# Mutating a nanobody against a DjlA N-terminal domain protein

The target is a co-chaperone DjlA N-terminal domain-containing protein from Pseudomonadota.

Target sequence: MLARRELDAQEALVCTMVLVAAADGRMSDREIGVMSGLVQTLPVFHTFSSEQLQSATGMAAELLGQEDGLAQAARLIRAALGDRLRETAYALACEVIAADHAVGQTALQMLDFVRTELHLDPLVAAALERGVRARYQTA

Starting nanobody, numbered sequentially along the chain: QVQLVESGGGLVQPGGSLRLSCAASRSISGFVAVGWYRQAPGKERESVASHTLGYFEHYADSVKGRFTISRDNAKNTVYLQMNSLKPEDTAVYYCTTKDGFRPRRSWGQGTQVTVSS

A model of the two together, with the target as the first chain:
């Protein structure tokens, strides 16, 4: 079977969220719920249905299960996203981490991998991390 | 390095059932993917069933509704329940796993399934 050759931008954003959500090798209804909430509220996902989210999430999972799947995912995401949407992708990855309070070392390593593979300016990445974290602070 | 040992293959009549087991040498709870491939003589190895991220199941169209993948994390074992077997299911069945996001999959030695009268 031929590997998937291209992602559209919405699929690439979902795939980015899956990388971070499943950084420990597993996903659950909790992580899918977090992703669903983000997709429902953002303009970039205008007209993106729950069926498309389920399909894109499943495709991303299958890709990650292949030989060199993480490297392939990174290449496909990078090819699908221009500079502005790479910032969006990183912001979404930060959101997934912030909403999932079970943050471990593997999730932080995956976030660093995403930043690196998207070729983000370190100052931009730090600003996005901090801006997202501010939304989840308490007292 | 994980070692995978398949068992449960054999000769069965058309319409029969078999349950394949794949014992892993260590915990499979963190594996990104577990699955079954098969290879018939003269054909390329093909995916039969997979379970990824502990959540998604995928099946080849030719086996949908007849085969079920499952896992028992306590026993570090992956199963393939094969029902309504047909002669075209005759193949060597291989267990495969992917540990985390490491680049390479691990493969078992295979177990022969033969469906014939």
């Amino acid at each position: 079977m031929l590997a998937r050759r291209e992602l559209d931008a919405q699929e690439a954003l979902v795939c980015t969220m899956v990388l971070v959500a499943a950084a420990d090798g597993r996903m659950s209804d909790r992580e899918i719920g977090v992703m669903s909430g983000l997709v429902q509220t953002l303009p970039v996902f205008h007209t993106f249905s729950s069926e498309q989210l389920q399909s894109a999430t499943g495709m991303a999972a299958e890709l990650l299960g292949q030989e060199d799947g993480l490297a392939q995912a990174a290449r496909l995401i990078r090819a699908a996203l221009g500079d502005r949407l790479r910032e969006t992708a990183y912001a979404l990855a930060c959101e997934v981490i912030a909403a999932d309070h079970a943050v471990g070392q593997t999730a932080l390593q995956m976030l660093d991998f995403v930043r690196t593979e998207l070729h983000l300016d370190p100052l931009v990445a730090a600003a996005l991390e901090r801006g997202v974290r501010a939304r989840y602070q308490t007292a | 390095q994980v070692q995978l040992v398949e068992s449960g293959g054999g000769l069965v009549q058309p319409g029969g059932s078999l349950r394949l087991s794949c014992a892993a040498s260590r915990s499979i709870s963190g594996f990104v993917a577990v699955g079954w491939y098969r290879q018939a003589p003269g054909k390329e190895r093909e995916s039969v069933a997979s379970h990824t991220l502990g959540y998604f199941e995928h099946y080849a169209d030719s086996v949908k509704g007849r085969f079920t993948i499952s896992r028992d994390n306590a026993k570090n074992t992956v199963y393939l329940q094969m029902n309504s077997l047909k002669p075209e299911d005759t193949a060597v069945y291989y267990c495969t796993t992917k540990d985390g996001f490491r680049p390479r999959r691990s493969w078992g030695q295979g177990t022969q399934v033969t469906v014939s009268s």

Every structure and binding effect here is a computer prediction, not a measurement.

## 1. Y55V

The binder's Y55, in CDR2, packs against target M27, S28, D29 and I32 and hydrogen-bonds to D29. With Y55V, the binder is predicted to bind much less tightly, so the starting design remains the parent. The mutant has no reliable pose. Valine is probably too short here, and it cannot hydrogen-bond to the aspartate.

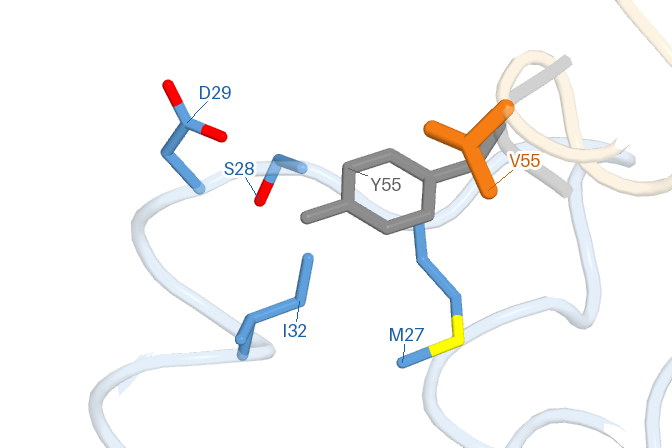
Y55V beside target M27, S28, D29 and I32, with the old side chain gray, the new one orange and target residues blue. Dashes in these pictures mark polar contacts in a single prediction; the text counts only contacts that most of the models share.

## 2. L53T and P103N

L53 in CDR2 nestles among target A22, G25, R26, M27 and A61, while P103 in CDR3 rests on target D68. Each makes a backbone-to-backbone hydrogen bond, to M27 and D68 respectively. Together, L53T and P103N yield a far looser predicted binder and are dropped. No convincing complex emerges. Lost hydrophobic bulk at 53 or a floppier CDR3 could be responsible.

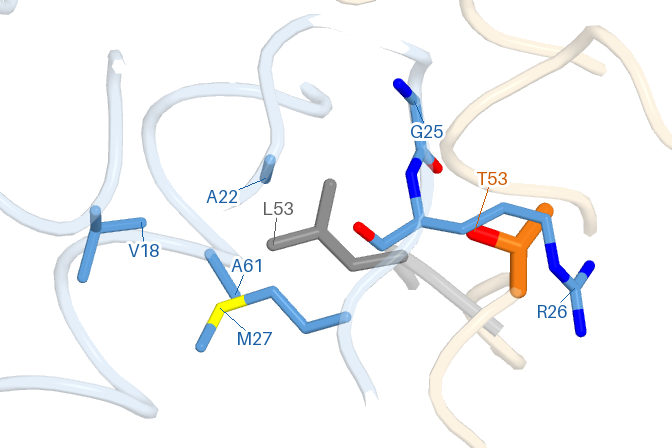
L53T laid onto the parent's pose, near target A22, G25, R26, M27 and A61.

## 3. S29V and G54T

The binder's S29 in CDR1 grazes target R26, and G54 in CDR2 brushes target G25, R26 and M27. Predicted binding with S29V and G54T worsens sharply, and the parent stays. The placement becomes uncertain. Such light contacts explain little, though either β-branched replacement might strain its loop.

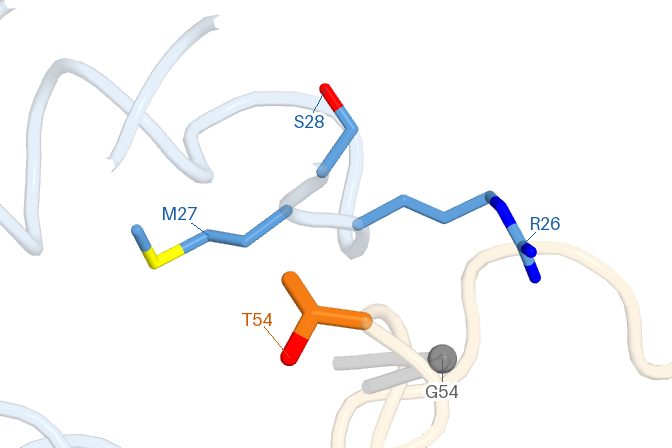
G54T laid onto the parent's pose, near target R26, M27 and S28.

## 4. Y55R

Y55R replaces the tyrosine that lies along target M27 to D29 and against I32. The computed effect on binding is roughly neutral, so the parent keeps tyrosine. Arginine forms a salt bridge with D29, hydrogen-bonds to the M27 backbone and packs on M27 and I32. Elsewhere, binder F101 trades target L64 and L70 for T106, and L53 loses G25, which may offset the new charge pairing.

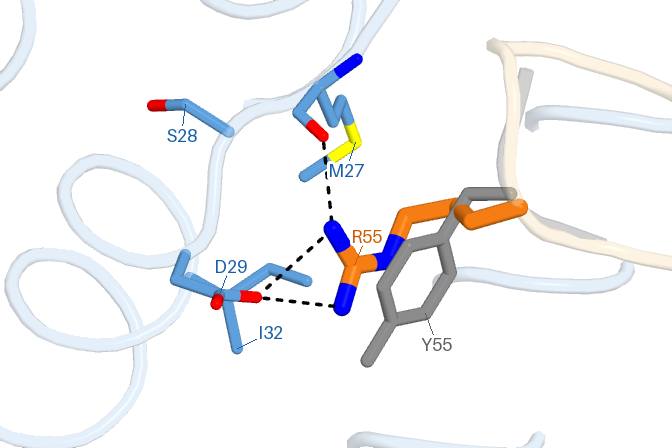
Y55R with target M27, S28, D29 and I32.

## 5. A33V and F101Y

A33 in CDR1 sits against target G65, and F101 in CDR3 occupies a hydrophobic patch of target A22, A23, L64, L70 and M110. The A33V and F101Y changes seem to hurt badly in the prediction, and neither is kept. With no dependable pose, I can only guess that valine crowds G65 or the tyrosine hydroxyl suits the patch poorly.

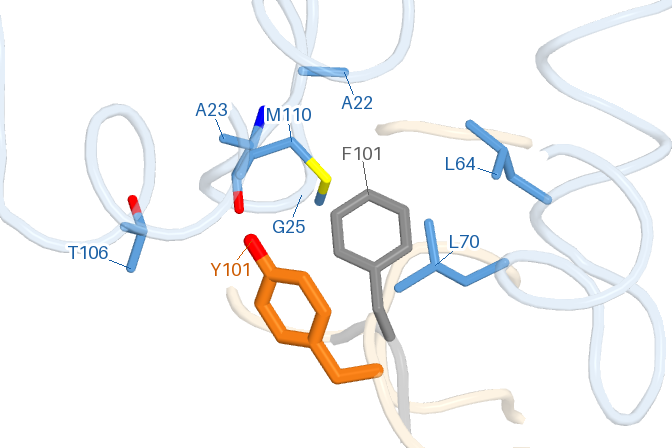
F101Y laid onto the parent's pose, among target A22, A23, L64, L70 and M110.

## 6. H58F

The binder's H58, in CDR2, only skims G58 and E62 on a target helix. With H58F, the binder is predicted to bind more tightly, and this mutant becomes the parent. Phenylalanine packs on target G58, A61 and E62. Glycine and alanine leave the helix surface open, which likely suits a flat, nonpolar ring. The gain comes even though binder T52 loosens from A61, and P103 and R105 lose backbone hydrogen bonds to target D68 and E67.

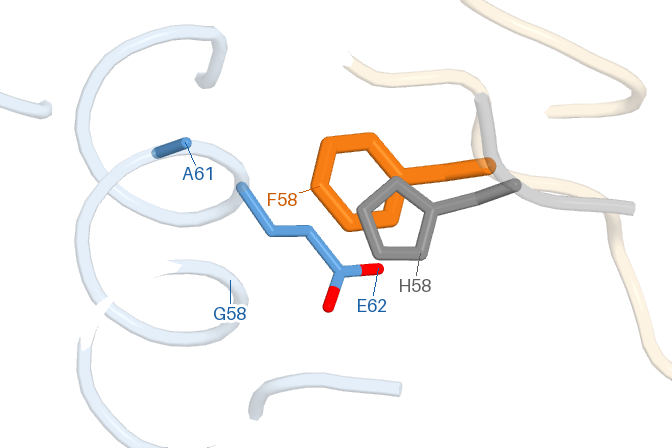
H58F with target G58, A61 and E62.

## 7. F31R and F56L

F31 in CDR1 has only a glancing contact with target G25, whereas F56 in CDR2 covers target M27, T57, G58 and A61. Applied to the parent, F31R and F56L yield a much looser predicted binder and are discarded. No trustworthy pose results. Leucine may cover the helix less well, or arginine may be repelled by target R26.

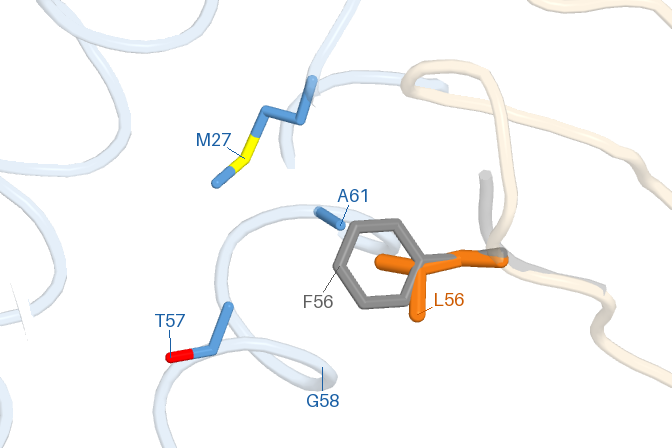
F56L laid onto the parent's pose, near target M27, T57, G58 and A61.

## 8. G100L

G100 in CDR3 has no consistent contact with the target. Predicted binding with G100L holds about level, and the parent is unchanged. Leucine reaches target A23, L64 and M110, and binder V32, F101 and P103 also gain contacts. However, binder A33, L53 and Y55 lose packing, so the interface may be shifting more than growing.

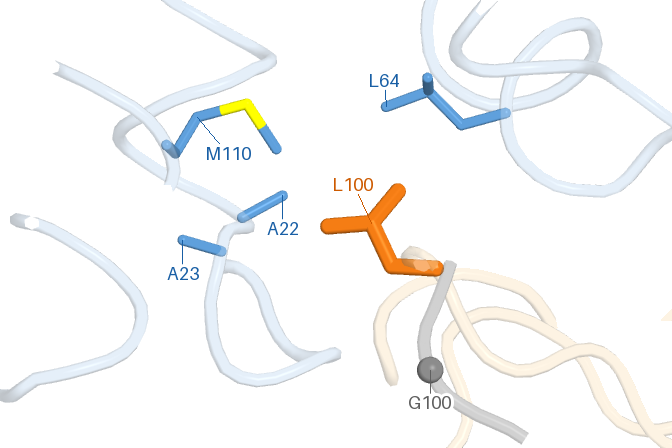
G100L with target A22, A23, L64 and M110.

## 9. L53Y and F58L

Binder L53 fits between the target's G25 to M27 loop and its A22 and A61, and F58 lies on target G58, A61 and E62. For L53Y with F58L, the computed call is strongly unfavorable, so both are dropped. The mutant lacks a credible pose, and the pair alone cannot tell us which mutation is responsible.

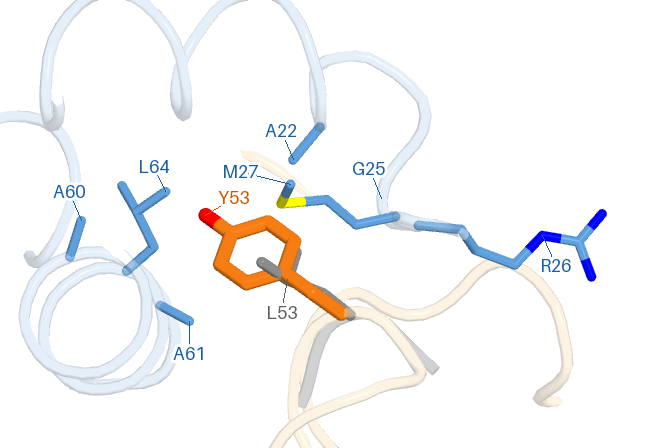
L53Y from the double mutant laid onto the parent's pose, near target A22, G25, R26, M27 and A61.

## 10. L53Y

Now the same leucine, with its backbone bond to target M27, changes alone. L53Y seems to hurt predicted binding severely, and the parent stays. Again there is no reliable pose, probably because tyrosine is too large for the niche. This suffices to explain the previous mutant and leaves F58L unjudged.

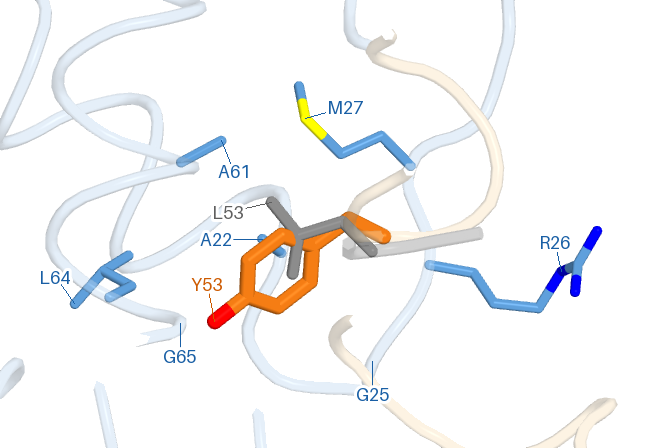
L53Y with target A22, G25, R26, M27 and A61.

## 11. F58E

F58E puts a carboxylate in place of the ring lying on target G58, A61 and E62. With it, the binder is expected to bind far less tightly, so phenylalanine stays. Glutamate makes no steady contact, and the returning backbone bonds of P103 and R105 do not compensate. It likely loses nonpolar packing and is also repelled by target E62.

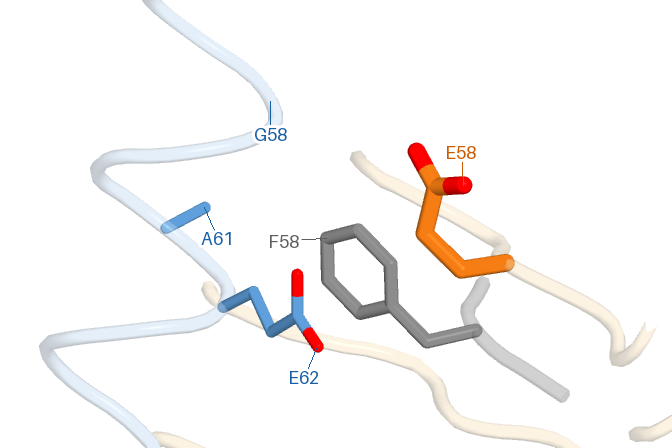
F58E with target G58, A61 and E62.

## 12. Y55I and F56Q

Binder Y55 hydrogen-bonds to target D29 and packs on I32, while F56 spans target M27 and the helix around G58. Y55I and F56Q yield a far looser predicted binder and are not kept. No clear pose is found. Isoleucine, like valine, offers D29 no partner, and glutamine replaces a packing ring with a polar group, so either could be the cause.

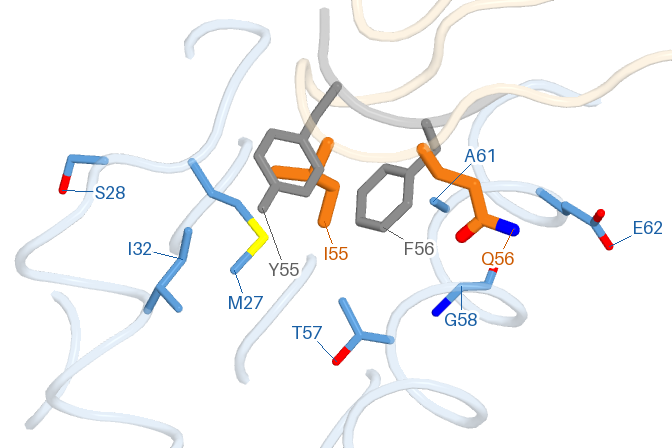
F56Q and Y55I with target M27, S28, I32, T57, G58 and A61.

## 13. T52A

In this parent, T52 in CDR2 lightly touches target A61 and G65. Predicted binding with T52A worsens, and threonine is retained. Alanine just brushes A61. So small a contact change hardly explains the result, though threonine may help shape CDR2.

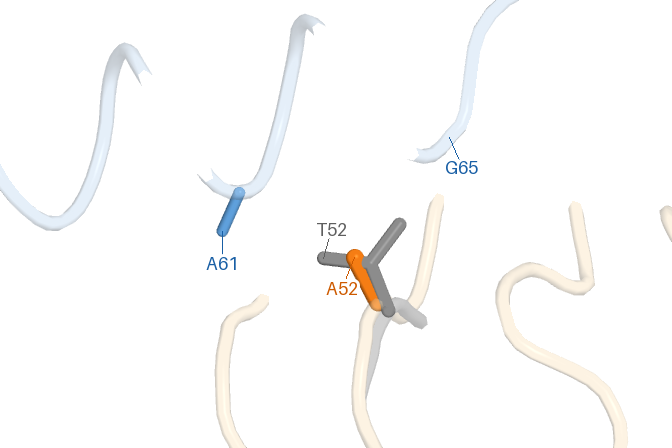
T52A with target A61 and G65.

## 14. F58Y

F58Y adds a hydroxyl to the ring that packs on target G58, A61 and E62. The computed verdict is unfavorable, and the parent stands. Tyrosine has no steady target contact, although T52, P103 and R105 regain what they lost with H58F. Taken with histidine and glutamate, this suggests the spot prefers a wholly nonpolar side chain.

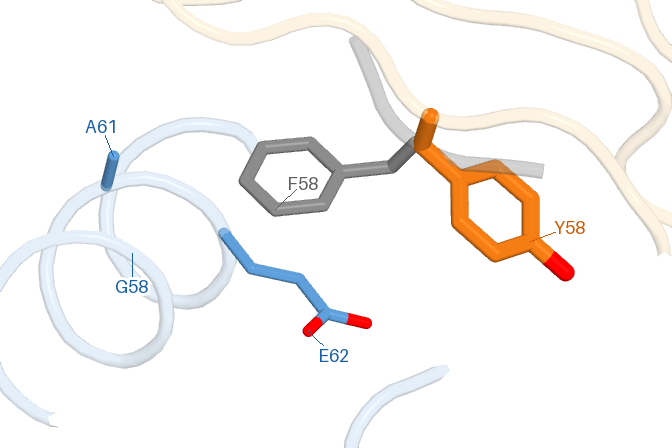
F58Y with target G58, A61 and E62.

## 15. L53V

L53V shortens the leucine that contacts target A22, G25, R26, M27 and A61. The change seems to hurt predicted binding a great deal, so leucine stays. Valine keeps most of that packing but loses R26 and the backbone bond to M27. Binder Y55 also loses M27, S28 and its hydrogen bond to D29. Leucine's size and shape apparently hold CDR2 in register with the target loop.

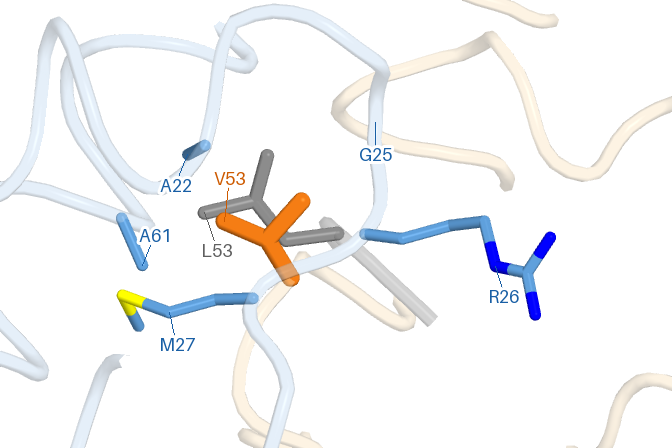
L53V with target A22, G25, R26, M27 and A61.

## 16. Y55R

Y55R is now made in the parent carrying F58, where tyrosine still contacts target M27, S28, D29 and I32. With it, the binder is predicted to bind more tightly, and this becomes the new parent. Arginine again salt-bridges to D29, hydrogen-bonds to the M27 backbone and packs on M27 and I32. Binder P103 gains target E67, while F56 loses target G58. The losses at L53 and F101 seen in mutant 4 do not recur, so perhaps F58 steadies the pose enough for the salt bridge to pay off.

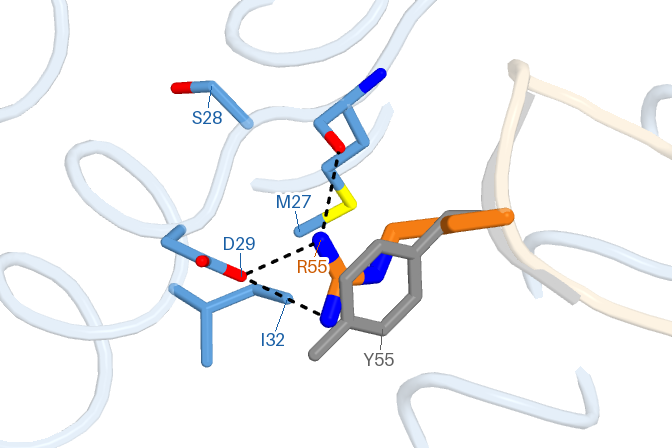
Y55R with target M27, S28, D29 and I32.

## 17. G54N and G100L

Binder G54 grazes target G25, and G100 has no steady partner. G54N and G100L together yield a tighter predicted binder, and both are carried forward. Asparagine only brushes target G25 and R26, while leucine packs on A23, L64 and M110. Binder V32 gains L64 and F101 gains Q109, though A33 and R55 lose some packing. Leucine's hydrophobic contact is a tempting explanation, but G100L alone was neutral in an earlier parent, so the credit stays with the pair.

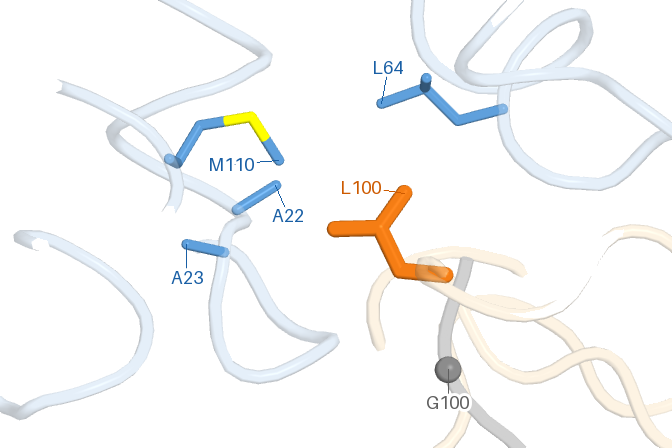
G100L with target A22, A23, L64 and M110.

## What this target wants

The best design is mutant 17, carrying G54N, Y55R, H58F and G100L. It has a confidently modelled interface and is predicted to bind far better than the starting nanobody.

Final sequence: QVQLVESGGGLVQPGGSLRLSCAASRSISGFVAVGWYRQAPGKERESVASHTLNRFEFYADSVKGRFTISRDNAKNTVYLQMNSLKPEDTAVYYCTTKDLFRPRRSWGQGTQVTVSS

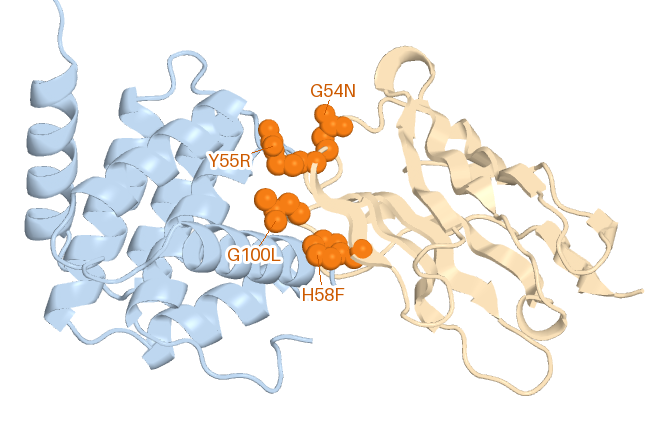
The final complex, with the target pale blue, the binder pale orange and the changed side chains as orange spheres.

The predictions favor a CDR2 that grips both the target's G25 to M27 loop and the helix around A61. That means leucine at 53, backbone-bonded to M27, and a long hydrogen-bond donor at 55 for target D29, with arginine preferred once F58 is present. Phenylalanine at 58 lies on the helix, beside T52 and F56, although F56 was only ever changed in pairs.

In CDR3, the favored design sets nonpolar L100 and F101 against the patch formed by target A23, L64, L70 and M110. Binder K98, P103 and R105 hold the stretch from target G65 to D68.

The predictions argue against valine or tyrosine at 53, short branched side chains at 55, polar or acidic residues at 58, and alanine at 52. They also suggest retesting neutral mutations whenever the parent changes.